# Recognition of an I36 peptidase inhibitor by a helical minibinder

A site built from strands and loops poses a mixed chemical problem: exposed backbone groups need hydrogen-bond partners, while hydrophobic side chains must be covered without stranding nearby charges. The target here, a Saccharothrix protein of peptidase inhibitor family I36, presented such a surface to a 68-residue, three-helix minibinder.

Target sequence: MSATKIRHAAALVTAIAGLVLTPTGDASATQVVCGYHHVNPDQNEGAIAVYTHCADSFILIHIDNSNGHAYHRCVSPWSSVPFFRGDGVTNAYYVPITPETMVINGKRMCRLGQPPARVAATAL

Starting binder: QERMSLAEFFEIAEAVRQGYATGALDARRFLEPLGAVVQNAESQLSFRELREFMRRVREVYREFLASQ

Folding the sequences together gives this model.
Amino acid sequence: MSATKIRHAAALVTAIAGLVLTPTGDASATQVVCGYHHVNPDQNEGAIAVYTHCADSFILIHIDNSNGHAYHRCVSPWSSVPFFRGDGVTNAYYVPITPETMVINGKRMCRLGQPPARVAATAL
Amino acid sequence: QERMSLAEFFEIAEAVRQGYATGALDARRFLEPLGAVVQNAESQLSFRELREFMRRVREVYREFLASQ
Repeated sequence: MSATKIRHAAALVTAIAGLVLTPTGDASATQVVCGYHHVNPDQNEGAIAVYTHCADSFILIHIDNSNGHAYHRCVSPWSSVPFFRGDGVTNAYYVPITPETMVINGKRMCRLGQPPARVAATAL
Repeated sequence: QERMSLAEFFEIAEAVRQGYATGALDARRFLEPLGAVVQNAESQLSFRELREFMRRVREVYREFLASQ
């Protein structure tokens, strides 16, 4: 089945990490890294970067690719969009355009279709 | 709105399937909602949850193809 490592016996592991803790501050504000940032793939399910949205709104972000393309993506409240090695994403940032959303089964969700992003090289 | 759980995503996928099965959605109006659900799940579910959810999504899509 799954050769998940399974580890039930992982019980011992937890003690070590937990300790630090919460420093300060306030654990809740540990989300000090909002927006686009690089992450350790070992701790992020293989992702090498994420865009983390840290508010209650639905927003639109602009995503640049190393191949010269760009696109917009809607991001839900308090969610993290992962980017993986091979996706080619080089940056992502908020843009002040209202994202397109929909409601399914009483839950608001981002639509796939969003206003297009312009690539500067093509605007000549 | 809060981050949605795996169970909520299963309910939403079922709502999309029912919309098509009952004729409330035609083929064009089925695929976009299904794709949107997947994109939203990608940013809200853990990897393990997403893998499990995608198994359900593939079943829903297969049923759609079989109905063509």

Initially, binder Met4, Ile12, Val16 and Val37 covered a patch formed by target Ile104, Lys107 and Met109. Binder Gln39, Asn40, Ser43 and Gln44 supplied hydrogen bonds from helix 2, while Glu8, Glu32 and Glu42 paired with target Lys107, Arg111 and Arg73, respectively.

All structures and outcomes here were computed, not measured, and real binding may differ. Each design was made from the best so far, the current lead, and compared with it.

## 1. F10L

With F10L, the modelled interaction was essentially unchanged. Neither phenylalanine nor the smaller leucine at this helix 1 position made lasting contact with the target. The pose shifted, but the starting binder remained the current lead.

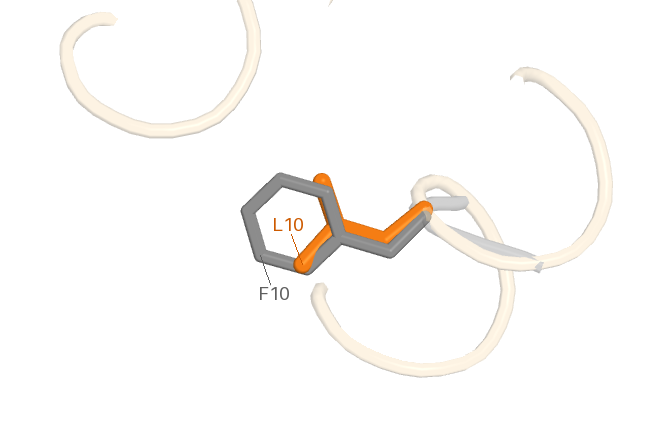
F10L, with no target residue near enough to draw; close-ups show old side chains in gray, new ones in orange and target residues in blue. In every panel, a dashed line is a polar contact in that particular model; only those that persist from model to model count as bonds in the text.

## 2. V37W

V37W was predicted to destabilize the complex severely. In helix 2, Val37 had rested against target Met109, whereas the tryptophan variant could not be placed reliably. The indole was probably too large for the space that valine occupied.

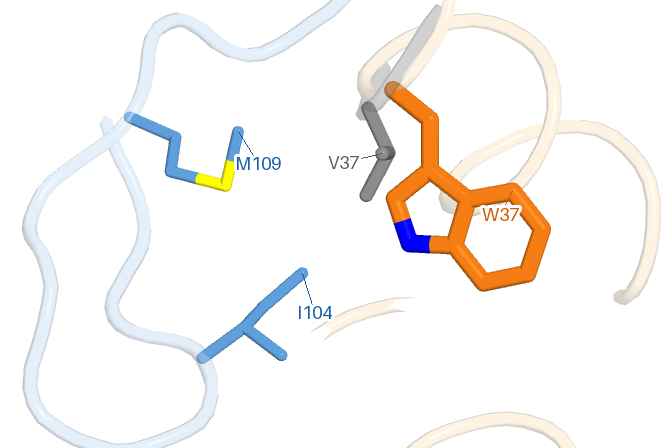
V37W laid onto the earlier pose, beside target Ile104 and Met109.

## 3. S43N

The S43N design ranked lower. This helix 2 position kept its backbone hydrogen bond to target Ser80 but exchanged packing against Val81 for a hydrogen bond to Arg73. The pose shifted and, despite gains elsewhere, binder Glu42 lost its salt bridge to Arg73 and binder Met4 left target Met109. The new bond may have cost more than it supplied.

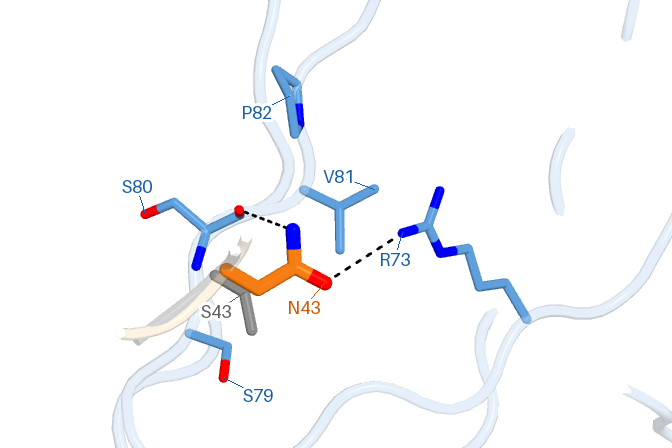
S43N near target Arg73, Ser80 and Val81.

## 4. M54F

M54F weakened the modelled interaction. Met54, in helix 3, had no persistent target partner, and phenylalanine only grazed target Ile16 in a shifted pose. The contacts did not explain the loss, although a rigid ring might have disturbed the binder's own packing.

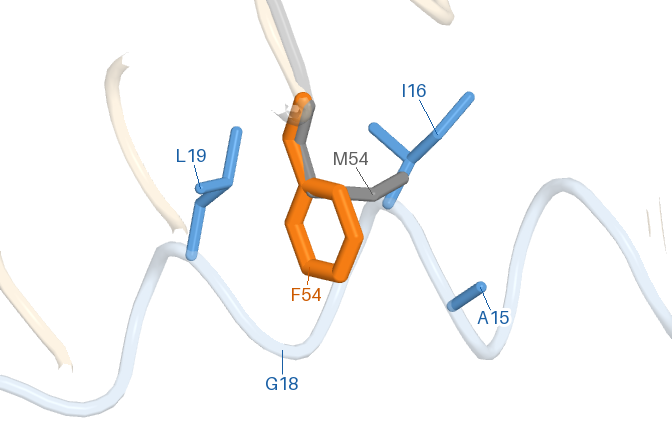
M54F near target Ala15, Ile16 and Leu19.

## 5. N40D

N40D left the ranking about level and was not kept. Like asparagine, aspartate reached from helix 2 to hydrogen-bond with target Ser76 and the Cys110 backbone. It still lay against Met109, though no longer against Cys110. Similar shape and a shared ability to accept hydrogen bonds plausibly made the exchange tolerable.

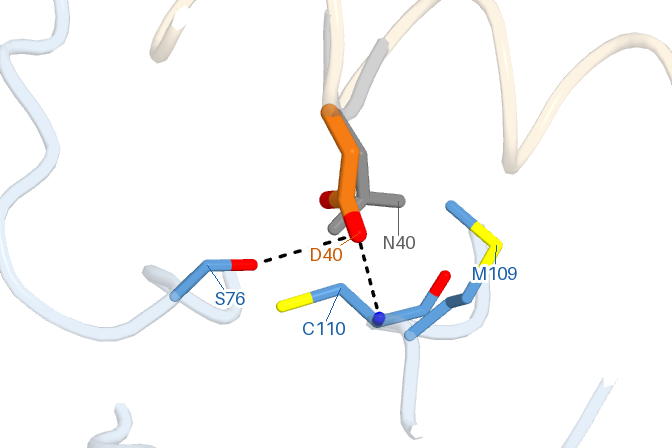
N40D with target Ser76, Met109 and Cys110.

## 6. M4Q/E8D/A36I

Together, M4Q/E8D/A36I made the modelled interaction much weaker. In the binder's opening loop, Gln4 gave up methionine's contact with target Met109 and bonded to the Arg108 backbone. Asp8, in helix 1, preserved the salt bridge to target Lys107.

In helix 2, Ala36 had only skimmed the target, whereas isoleucine pressed against Met102, Ile104, Met109, Arg111 and Leu112. The pose moved, and binder Val16 lost target Ile104. Added bulk may have wedged the surfaces apart, but no edit was tested alone.

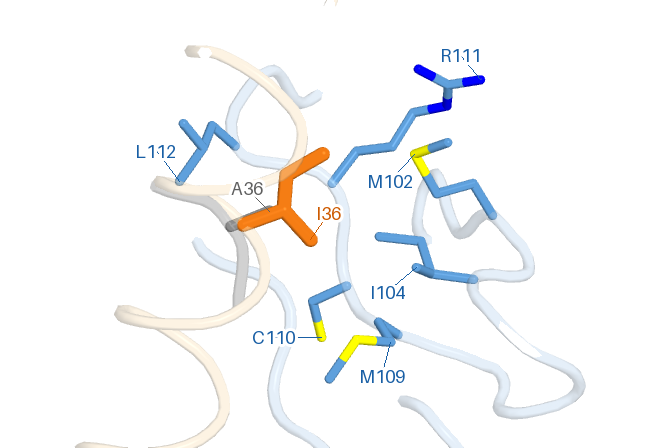
A36I among target Met102, Ile104, Met109, Arg111 and Leu112.

## 7. A24I/V37I/M54F

A24I/V37I/M54F ranked below the current lead. Binder loop position 24 stayed clear of the target, Ile37 kept valine's contact with target Met109, and Phe54 brushed target Gly18. As the pose shifted, binder Arg3 bonded to the target Trp78 backbone, but Glu42 lost its salt bridge. M54F, already unfavorable alone, may have contributed.

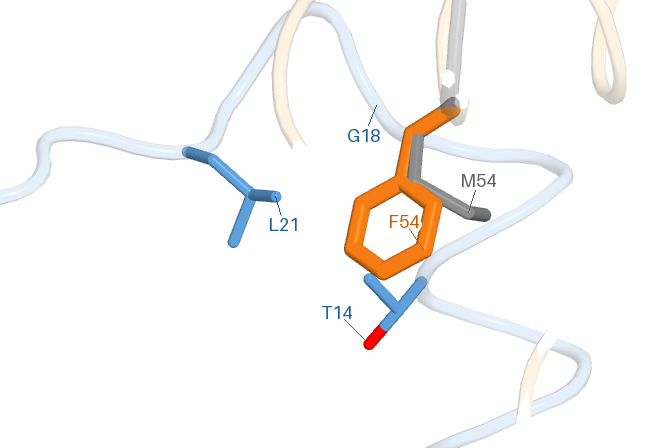
M54F near target Thr14, Gly18 and Leu21.

## 8. A13L

A13L was predicted to stabilize the complex, and this design became the current lead. Neither residue at this helix 1 position engaged the target steadily, so direct contacts offered no explanation. The pose shifted, perhaps because leucine filled space between the binder's helices.

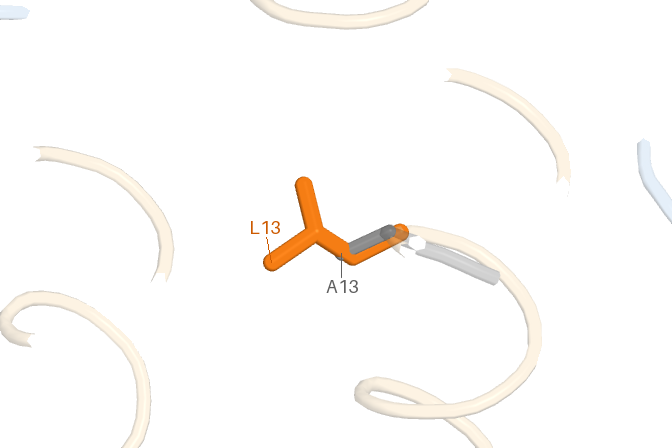
A13L, with no target residue close enough to show.

## 9. Q39V/N40H/Q44M

The Q39V/N40H/Q44M design ranked far lower. Binder Gln39 had contacted target Arg73 and Leu112, Asn40 had bonded to Ser76 and the Cys110 backbone, and Gln44 had also bonded to Ser76. Afterwards, no dependable binding arrangement emerged. Disruption of this polar network was a likely cause, though the individual effects could not be separated.

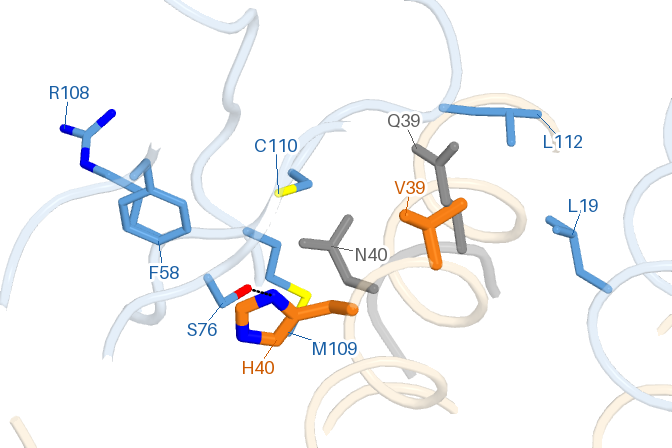
Q39V and N40H with target residues including Ser76, Met109, Cys110 and Leu112.

## 10. S43E

S43E was predicted to destabilize the complex. Glutamate retained serine's backbone bond to target Ser80 and added a salt bridge to Arg73, a hydrogen bond to the Ser76 backbone and packing against Val81. These gains did not account for the result. Since asparagine had also ranked lower, the position may suit a small side chain that is easier to accommodate and desolvate.

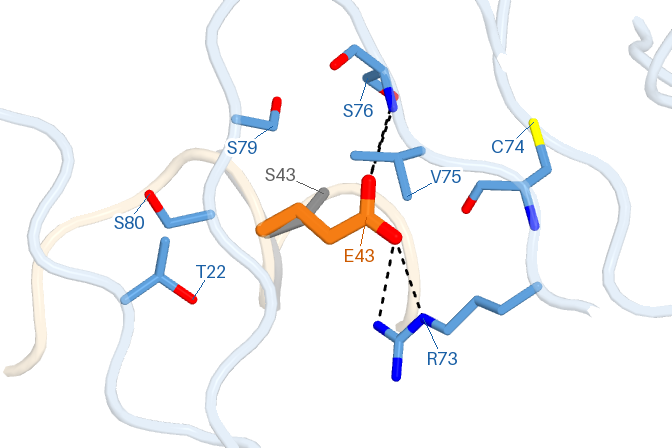
S43E beside target Arg73, Ser76 and Ser80.

## 11. R3T/V37S/E42R

The modelled interaction became far weaker with R3T/V37S/E42R. In the current lead, Arg3 lightly touched target Trp78, Val37 skimmed Ile104 and Met109, and Glu42 paired with Arg73. The variant's placement was too uncertain to assign contacts. Charge reversal opposite Arg73 was one plausible cause, and a polar serine beside the hydrophobic patch another.

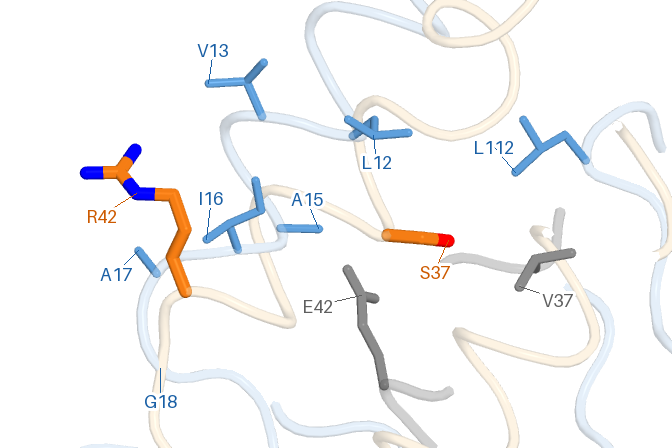
E42R and V37S laid onto the earlier pose, with target residues including Leu12, Ile16 and Leu112.

## 12. I12A

I12A made little difference to the ranking and was not carried forward. From helix 1, Ile12 had covered target Ile104, Lys107 and Met109; alanine scarcely reached that patch. In the shifted pose, binder Glu8 settled against Lys107 and binder Val37 against Ile104, possibly compensating.

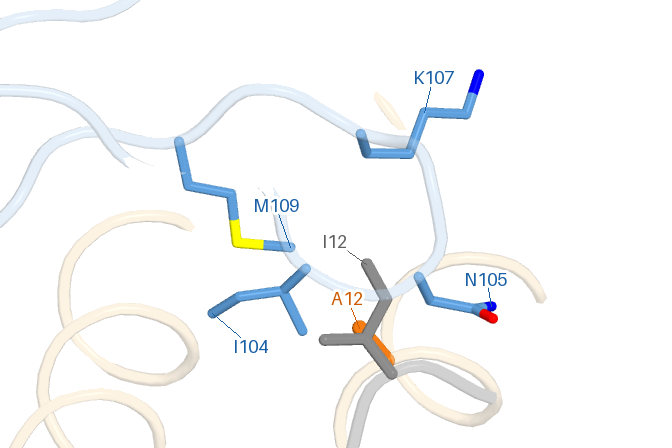
I12A opposite target Ile104, Asn105, Lys107 and Met109.

## 13. F53L

F53L strengthened the modelled interaction and joined A13L in the current lead. Neither side chain at this helix 3 position had a steady target contact, but the pose adjusted. Binder Phe47 gained a backbone hydrogen bond to target Glu45, and Glu8 packed against target Lys107, while Ala15 left target Asn105. The benefit was presumably indirect, perhaps through repacking of the helices.

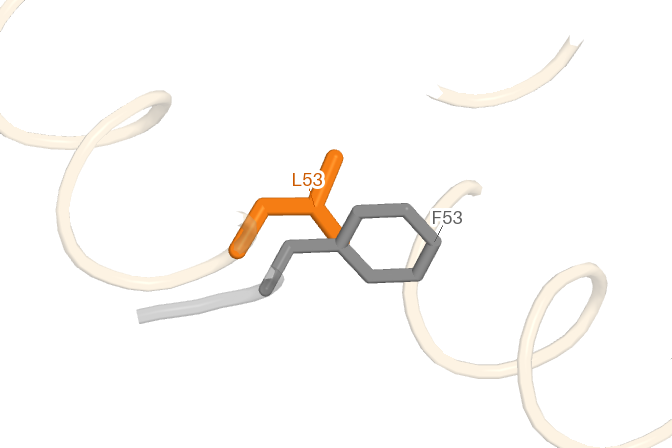
F53L, with no target residue within drawing range.

## 14. A24E

With A24E the design ranked about the same, and the current lead stood. Neither alanine nor glutamate in this binder loop held on to the target, so the added charge probably faced solvent.

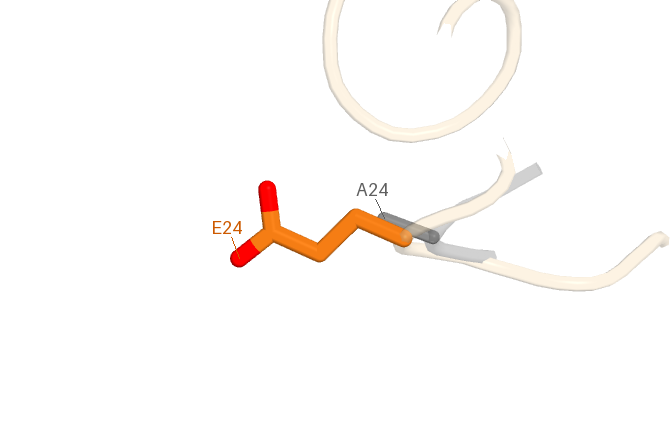
A24E, with no target residue nearby to display.

## 15. M4Y

M4Y had no appreciable effect on predicted stability and was not retained. Tyrosine kept methionine's contact with target Lys107 but traded Met109 for packing against Arg108 and a hydrogen bond to its backbone. Binder Gln1 lost those same Arg108 contacts and Glu8 lost its salt bridge, while Glu2 and Ala15 gained packing. Gains and losses appeared to cancel.

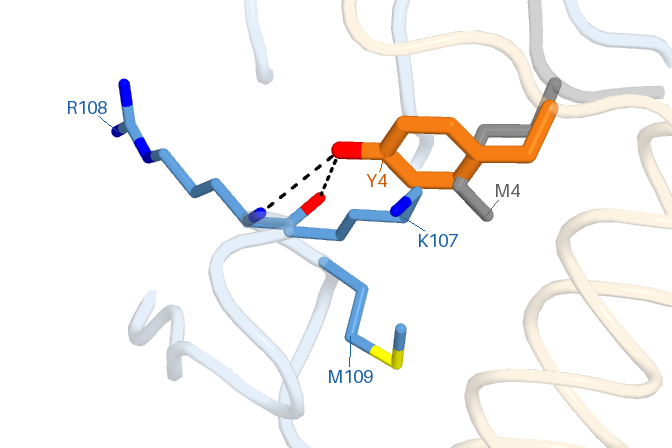
M4Y beside target Lys107, Arg108 and Met109.

## 16. A24E/P33A/Q44N

A24E/P33A/Q44N ranked higher and became the current lead. Glu24 still had no steady target partner. In helix 2, Ala33 grazed target Met102 and Ile104 as proline had, and the shorter Asn44 preserved the hydrogen bond to target Ser76.

Binder Gln1 gained a backbone bond to target Asp56 and packed against Phe58 instead of Arg108. Binder Ala15 regained target Asn105, while Phe47 lost its hydrogen bond. Replacing proline may have relaxed the helix, but although A24E had been neutral alone, no single edit could be credited.

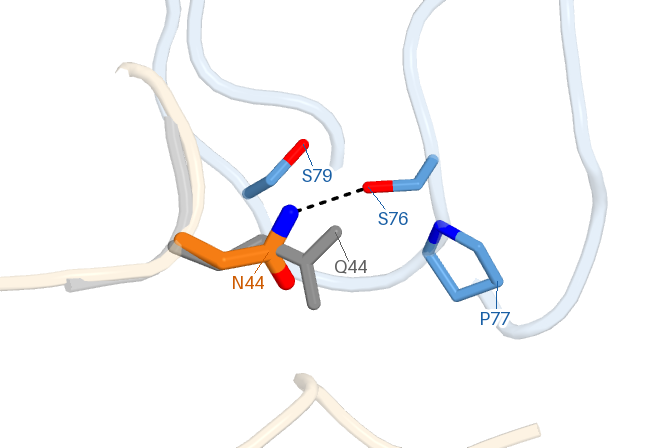
Q44N near target Ser76, Pro77 and Ser79.

## What this target wants from a binder

The best design overall carried A13L/A24E/P33A/Q44N/F53L and ranked far higher than the starting binder.

Final sequence: QERMSLAEFFEILEAVRQGYATGELDARRFLEALGAVVQNAESNLSFRELRELMRRVREVYREFLASQ

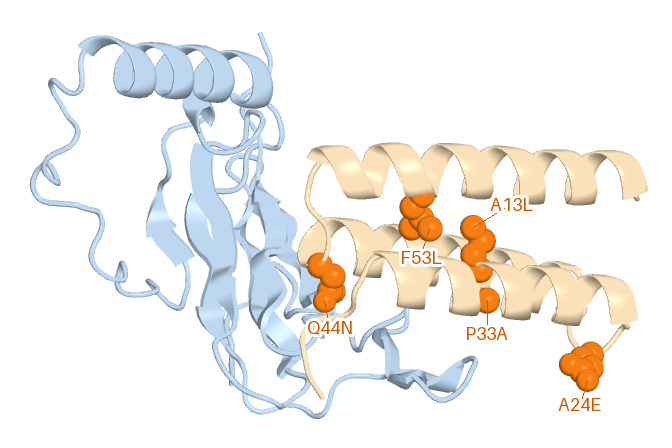
The final complex, with the target pale blue, the binder pale orange and side chains that differ from the start as orange spheres.

The predictions favored modest hydrophobic cover over target Ile104, Lys107 and Met109, supplied by binder Met4, Ile12 and Val16, although Tyr4 and Ala12 were each tolerated. Acidic side chains at binder positions 8, 32 and 42 complemented target Lys107, Arg111 and Arg73, and the opening loop added hydrogen bonds through Gln1 and Arg3. Along helix 2, the favored pattern was polar: Gln39, asparagine or aspartate at 40, a small serine at 43 and an amide at 44. Away from the interface, leucine was preferred at 13 and 53.

The predictions argued against tryptophan at binder position 37, asparagine or glutamate at 43, and phenylalanine at 54. With less certainty, because the edits came in groups, they also disfavored bulk at 36, charge reversal at 42 and wholesale replacement of the helix 2 amides. Overall, they favored preserving the polar network and adjusting the helices behind it over crowding the interface with larger side chains.